User: How can a minibinder grip a site where exposed strands and greasy side chains lie beside clustered acids and arginines? The target is a glycosyltransferase 2-like domain-containing protein from Methylobacterium tardum.

Target sequence: MNTSGQTICLSMIVKNEAHCIRRCLDSVRPIIDHWVIVDTGSTDGTQDVIRSAMADLPGRLVERPWVDFAHNRSEALALARPHGTYSLIIDADDELVIPPGFTIPKLDIPSYSFTISDRHTEYARIQLVSNALSWC

Starting binder: PPELPLVIRRRNPGKVAAYLRASGMSKEEQLEKLDRREAEFEAAGELDDEDREIFEATRELVRRA

The two are predicted to dock like this:
Amino acid sequence: MNTSGQTICLSMIVKNEAHCIRRCLDSVRPIIDHWVIVDTGSTDGTQDVIRSAMADLPGRLVERPWVDFAHNRSEALALARPHGTYSLIIDADDELVIPPGFTIPKLDIPSYSFTISDRHTEYARIQLVSNALSWC
Amino acid sequence: PPELPLVIRRRNPGKVAAYLRASGMSKEEQLEKLDRREAEFEAAGELDDEDREIFEATRELVRRA
Repeated sequence: MNTSGQTICLSMIVKNEAHCIRRCLDSVRPIIDHWVIVDTGSTDGTQDVIRSAMADLPGRLVERPWVDFAHNRSEALALARPHGTYSLIIDADDELVIPPGFTIPKLDIPSYSFTISDRHTEYARIQLVSNALSWC
Repeated sequence: PPELPLVIRRRNPGKVAAYLRASGMSKEEQLEKLDRREAEFEAAGELDDEDREIFEATRELVRRA
């Protein structure tokens, strides 16, 4: 929760990411207040890692069949919408880097971008989307 | 949209290679960029073994494309 009382819900789709998802989840924990993770058919213990890593935060692990990226992403966002002012989108194999001393400012536009860095290039992508400003 | 000063560190060679392929750079240019960036991080003392593995796996995917 930021100083304006706004909250962030993690929204993630995942399949077979047991090897990396704890690093991702630990990295977002400082800025999220709730989580919704949709598992689309993991068989490698991903669900157990999620339950262990997220045990101290309010949230849900939801099982859904894979249909396609657009469907499953939209479903995960819809499930997260009631649980925060904004939803954070991040993939299980990524890691969020938060500058020391950074806190979430007052948020007042439909979406915010973060920098994606894979060490050889950097580019912007929308990662934080409003749950309250998503009309028409 | 406005940026927040937050960074997502991406460690998936397949996603990295796909981004490079979509960039419009030639295969040679993509490989040169990977070599240059790896050397920059090595010189800064910021390259660990996982990073080296990711650079090599990404080069392999670029070469095969």

Model: It has to reconcile backbone pairing, nonpolar contact and charge. The starting design lays a strand between target strands and sets its helices around a target loop. All structures and binding outcomes here are computed, not measured. Each round is compared with the parent, the best design so far, and residues are the binder's unless marked as the target's.

User: What do Arg9→Asn in the strand and Asp51→Tyr in helix 3 do?

Model: The pair scores below the parent. Arg9 lies against target Arg119 despite their like charge, and Asp51 forms a salt bridge with it. Losing that bridge may hurt, but the variant cannot be placed reliably.

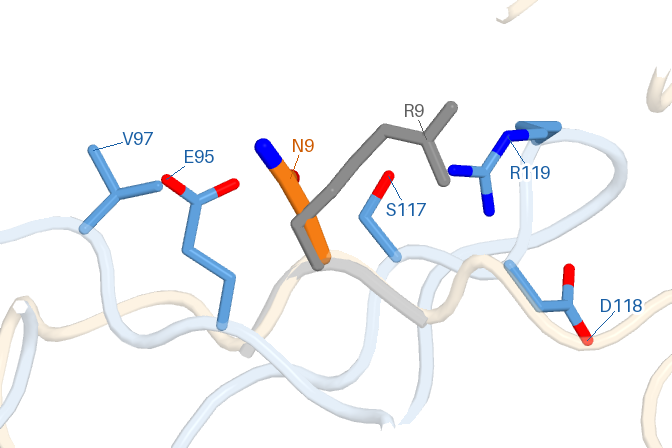
Arg9→Asn near target Glu95 and Arg119, with the old side chain gray, the new one orange and target residues blue. Here and below, any dashes link polar atoms that lie close in one sampled model; the text follows the consensus of the predictions, so the two can differ.

User: And Arg10→Asn with Arg11→His, in the loop after the strand?

Model: They score about level with the parent. Position 10 trades salt bridges with target Asp91 and Asp94 for hydrogen bonds to target Asp93 and Asp94. His11 hydrogen-bonds to target Glu95 in place of a salt bridge and removes a like charge beside target Arg23. Gains and losses may cancel.

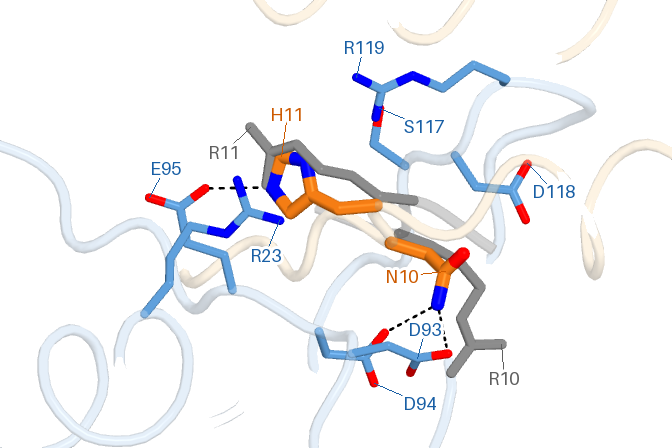
Arg10→Asn and Arg11→His near target Arg23, Asp93, Asp94 and Glu95.

User: What about Glu3→Leu, in the N-terminal loop?

Model: Predicted binding is essentially unchanged. Leucine gives up a hydrogen bond to target Thr115 and meets target Phe114, apparently an even trade.

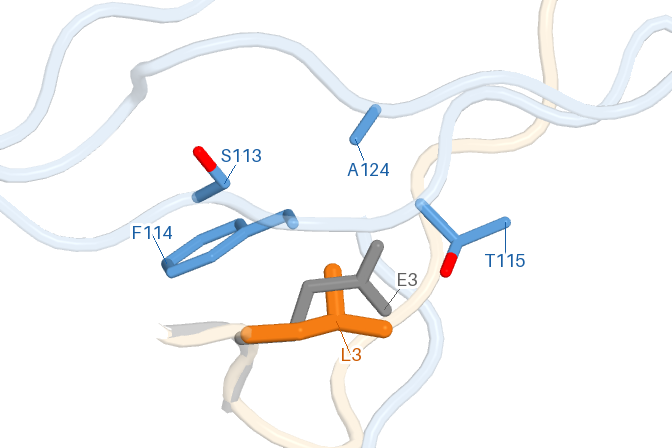
Glu3→Leu beside target Ser113, Phe114 and Thr115.

User: How does Arg11→His fare alone?

Model: It is a poorer predicted binder, with no dependable pose. Mostly neutral histidine would forfeit the salt bridge to target Glu95, a loss that Asn10 may have offset earlier.

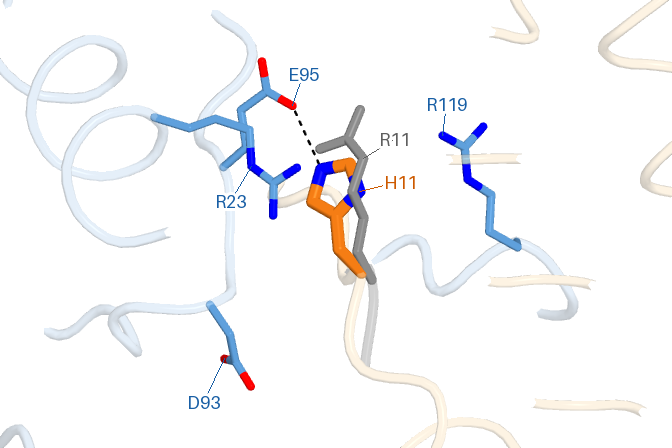
Arg11→His near target Arg23 and Glu95.

User: And Leu6→Met, in the strand?

Model: This swap roughly ties with the parent. Flexible methionine keeps leucine's nonpolar neighbours, target Ile98, Phe102 and Phe114, and reaches target Leu96 without evident benefit.

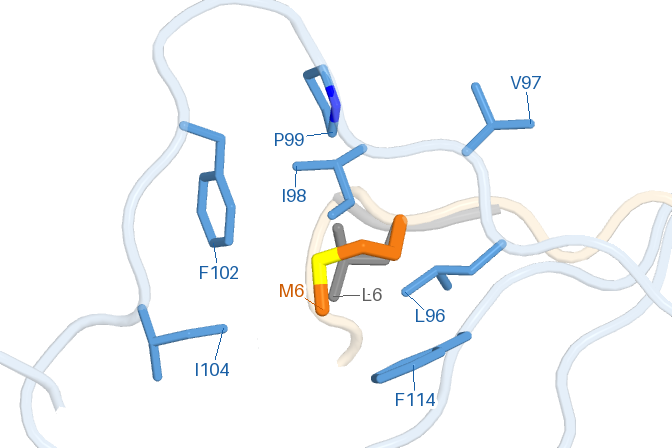
Leu6→Met among target Leu96, Ile98, Phe102 and Phe114.

User: What of Val7→Arg in the strand, with Asp51→Gln?

Model: That design scores below the parent. Val7 pairs its backbone with target Val97, and neutral glutamine cannot keep Asp51's salt bridge to target Arg119. The new pose is uncertain, and either swap could be responsible.

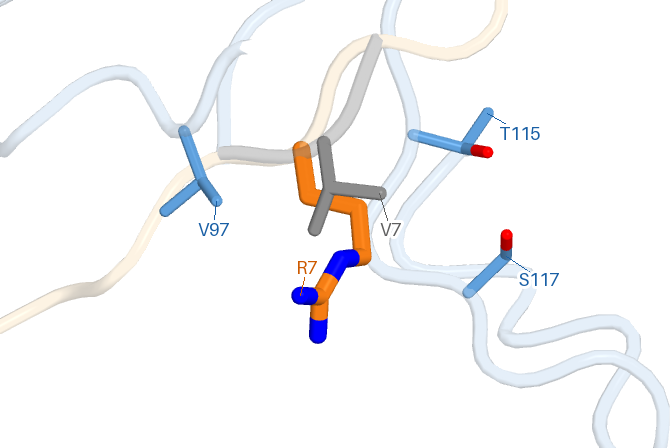
Val7→Arg near target Val97, Thr115 and Ser117.

User: And Leu4→Glu in the N-terminal loop, with Arg11→Asp?

Model: It scores far below the parent. No trustworthy pose emerges, but both acids look ill suited: Leu4 nestles against target Pro105, Tyr112 and Phe114, where charge is probably costly, and Asp11 could repel target Glu95.

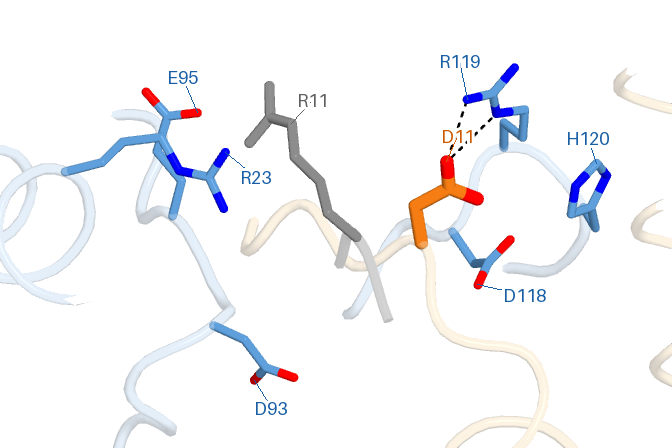
Arg11→Asp near target Arg23, Asp93 and Glu95.

User: How about Leu6→Phe, with Phe55→Tyr in helix 3?

Model: The result is a poorer predicted binder. Phe6 additionally touches target Ile31, Leu96, Pro99 and Ile104. Where Phe55 rests on target Arg119, Tyr55 hydrogen-bonds to that residue's backbone and meets target His120. These added contacts do not explain the decline.

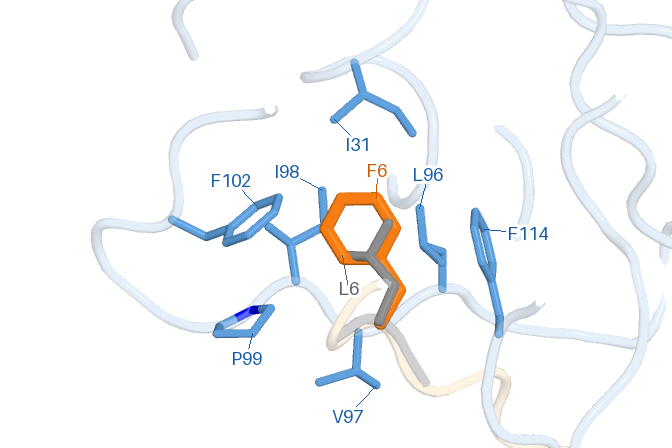
Leu6→Phe among target Ile31, Leu96, Phe102 and Phe114.

User: And Leu20→Thr in helix 1, with Asp51→Glu?

Model: This round scores below the parent and gives no reliable placement. Threonine may lose Leu20's contact with target His120, while glutamate keeps the charge but may be too long for the bridge to target Arg119.

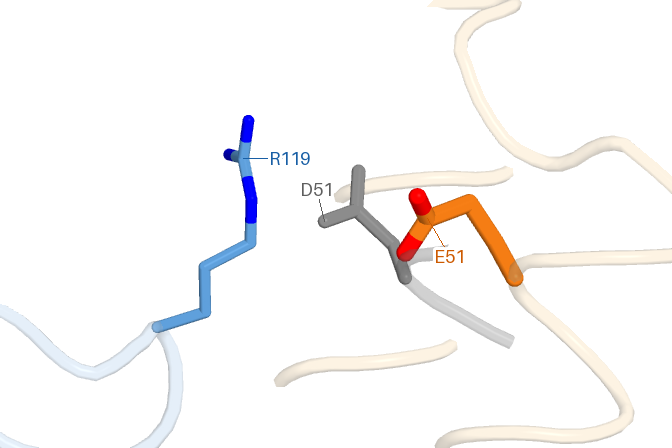
Asp51→Glu near target Arg119, with the variant laid onto the parent's pose.

User: What does Ile54→Val do, in helix 3?

Model: It makes a better predicted binder and becomes the parent. Neither residue touches the target steadily, so contacts offer no explanation. The smaller side chain might alter how the helices settle.

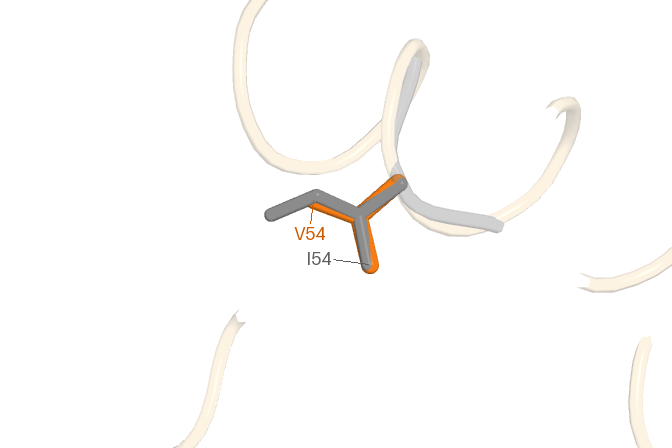
Ile54→Val, with no target residue close enough to draw.

User: And Val7→Thr, with Val16→Ile in helix 1?

Model: Together they score above the parent, and both are kept. Thr7, branched like valine and well suited to strands, retains the backbone bond to target Val97. The longer Ile16 stays against target Asp118 and reaches target His120. Either could supply the gain.

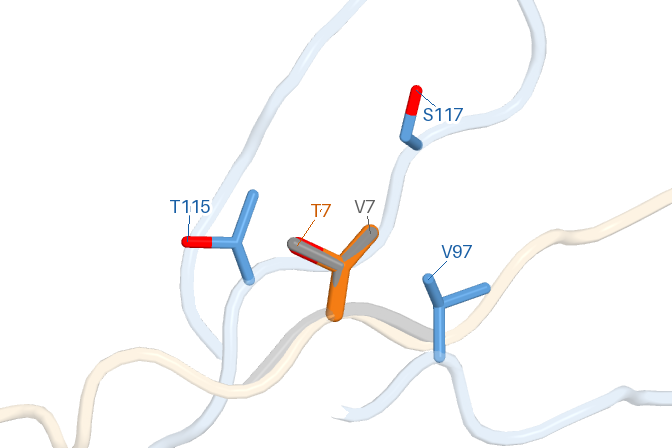
Val7→Thr near target Val97, Thr115 and Ser117.

User: What about Pro1→Ser at the N-terminus, with Phe55→Asn?

Model: This pair is a better predicted binder and is carried forward. Position 1 leaves target Ile126 to touch target Tyr112 and hydrogen-bond to target Ser111. Asn55 replaces ring contacts with target Arg119 and His120 by a hydrogen bond to that histidine, whose backbone Lys33 now bonds to as well. Polar partners may suit these spots, though neither swap is isolated.

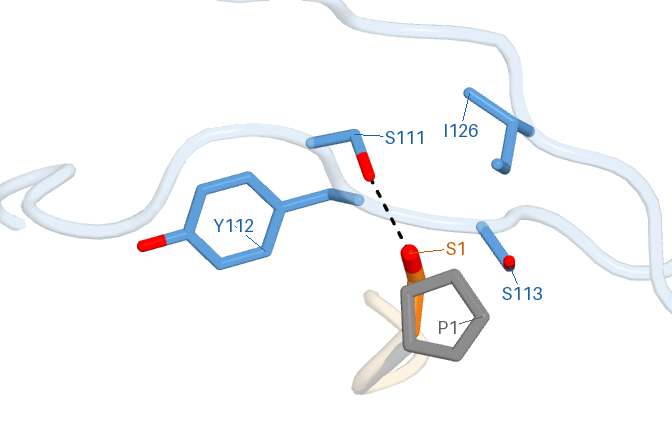
Pro1→Ser near target Ser111, Tyr112 and Ile126.

User: How do Glu3→Leu and Arg10→Asn fare together?

Model: They score below the parent. Leu3 again exchanges target Thr115 for target Phe114. Asn10 loses the salt bridges to target Asp91 and Asp94 and the hydrogen bond to target Tyr123. That is the likelier cost, since the replacement bonds seen alongside His11 are absent.

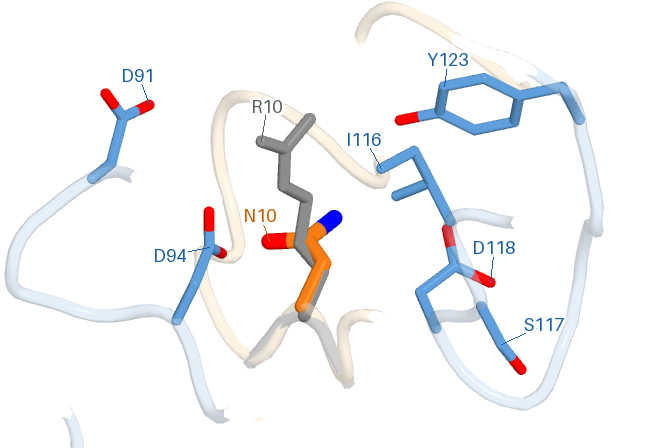
Arg10→Asn near target Asp91, Asp94 and Tyr123.

User: And Glu3→Leu with Arg11→His?

Model: That is a much poorer predicted binder. Leu3 makes its usual trade, His11 reduces the salt bridge with target Glu95 to a hydrogen bond, and Asn12 sits less closely against target Asp93. The lost charge plausibly matters near these acids.

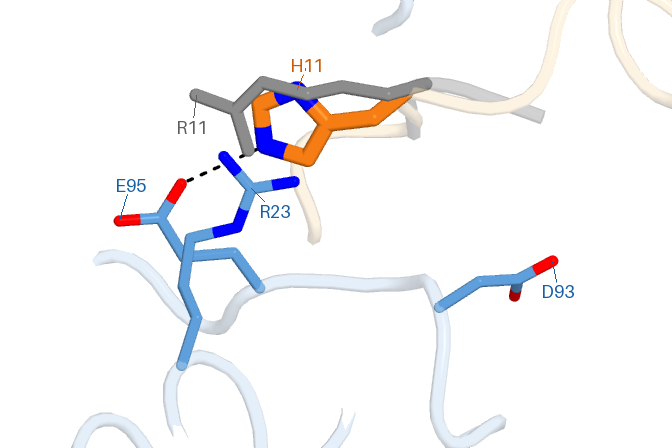
Arg11→His near target Arg23, Asp93 and Glu95.

User: What of Tyr19→His in helix 1 and Arg37→Lys in helix 2?

Model: They score on a par with the parent, which stays. Histidine's ring preserves contact with target Thr121 and Tyr123. Lys37 still touches target His120 but drops the hydrogen bond to target Arg119's backbone, which seems dispensable here.

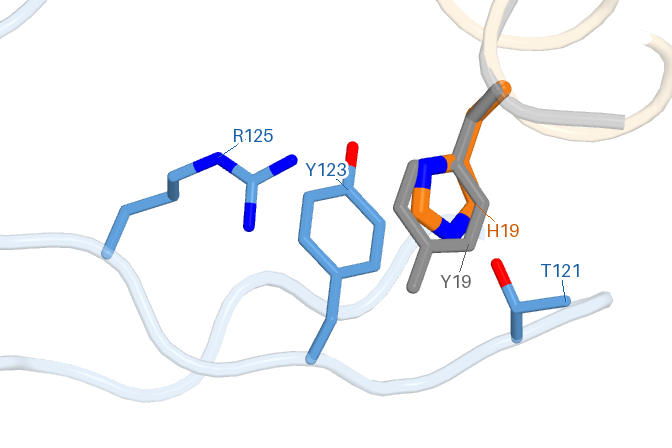
Tyr19→His near target Thr121, Tyr123 and Arg125.

User: And Phe41→Met in helix 2, with Asn55→Phe?

Model: The variant scores far below the parent. Met41 keeps the contact with target Arg119 and Phe55 joins it, but hydrogen bonds vanish from positions 55 and 33 to target His120, and from Glu46 to target Arg119. This polar network probably matters, although losing Phe41's ring may contribute.

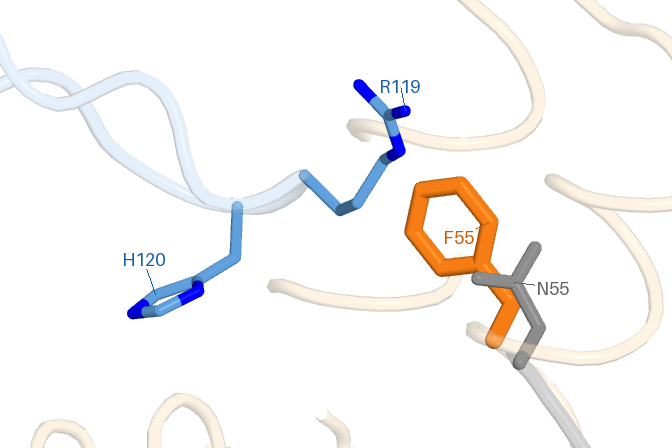
Asn55→Phe beside target Arg119 and His120.

User: How about Arg9→Asn with Tyr19→Ala?

Model: A poorer predicted binder results. Asn9 keeps the backbone bond to target Glu95 but no longer touches target Arg119. Ala19 retains target Tyr123 and loses target Thr121. Both shorter side chains may leave this surface less well covered.

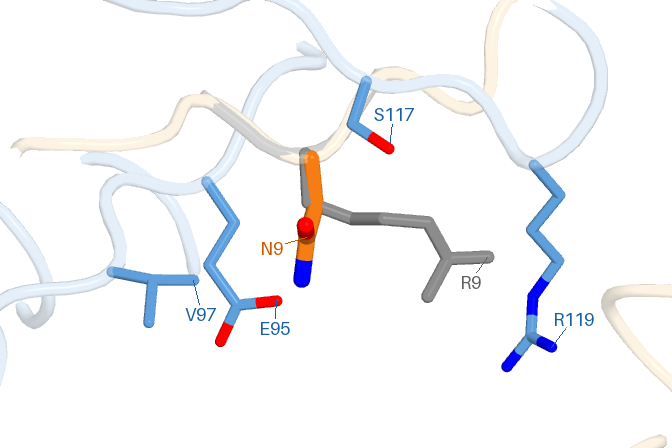
Arg9→Asn near target Glu95 and Arg119.

User: And Glu3→His with Arg9→Val?

Model: These score below the parent. His3 adds a hydrogen bond to target Ser113 and contact with target Phe114, while Val9 keeps its backbone pairing but loses target Arg119. Arginine's reach may be worth the like charge.

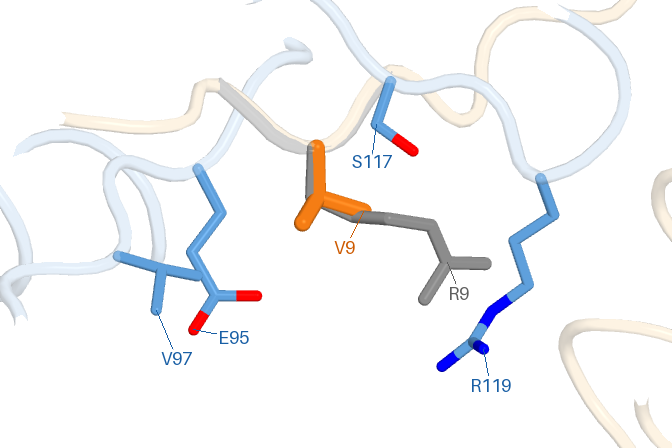
Arg9→Val near target Glu95, Val97 and Arg119.

User: What does Glu3→Leu do alone on this parent?

Model: It scores about the same and is not kept. Contact with target Phe114 again replaces the bond to target Thr115. This points to Arg10→Asn and Arg11→His as the costly swaps in their pairings with Leu3.

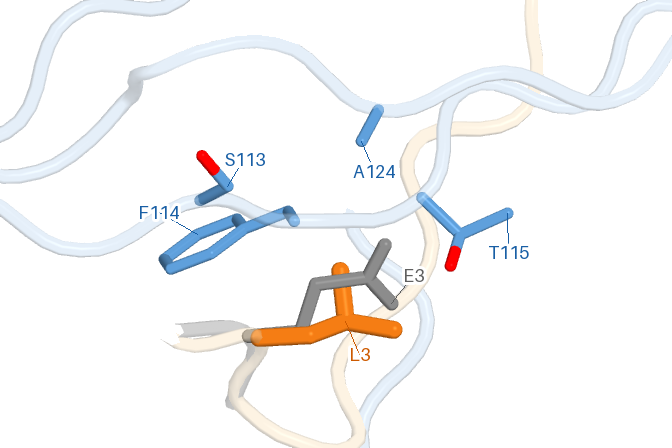
Glu3→Leu beside target Ser113, Phe114 and Thr115.

User: Which design is best overall?

Model: The one carrying Pro1→Ser, Val7→Thr, Val16→Ile, Ile54→Val and Phe55→Asn. It is a far better predicted binder than the start, with a confidently modelled interface.

Its sequence: SPELPLTIRRRNPGKIAAYLRASGMSKEEQLEKLDRREAEFEAAGELDDEDREVNEATRELVRRA

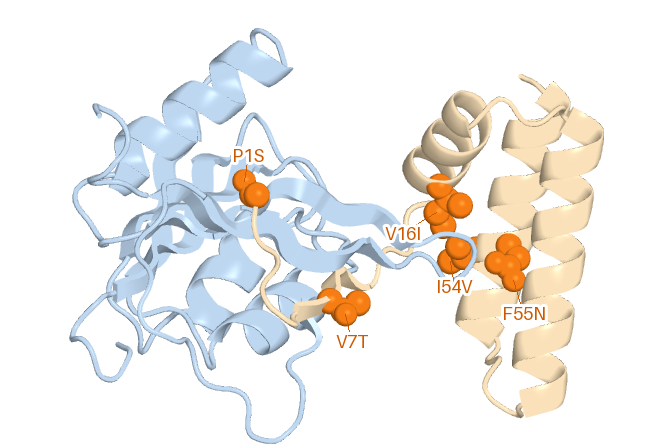
The whole complex, with the target pale blue, the binder pale orange and side chains that differ from the start as orange spheres.

User: So what does this target want from a binder?

Model: The predictions favor an extended segment whose backbone pairs with target Glu95, Val97, Ser113, Thr115 and Ser117, with nonpolar Leu4, Leu6 and Ile8 around target Phe114. Methionine is tolerated at position 6, as is leucine at position 3. They also favor long, positive side chains at positions 9 to 11: Arg9 against target Arg119, and Arg10 and Arg11 bridging to target Asp91, Asp94 and Glu95.

Around target Arg119 and His120, the preferred combination is a short acid at 51, a small hydrogen-bonding residue at 55 and phenylalanine at 41. Val54 helps without steady contact, while Ser1, Thr7 and Ile16, like Asn55, have support only from paired swaps.

The predictions discourage acids at 4 and 11 together, histidine at 11 while Arg10 remains, and Phe6 combined with Tyr55. Every pair that replaces Arg9 or Asp51 also scores below its parent, and extra contact alone does not ensure a better predicted binder.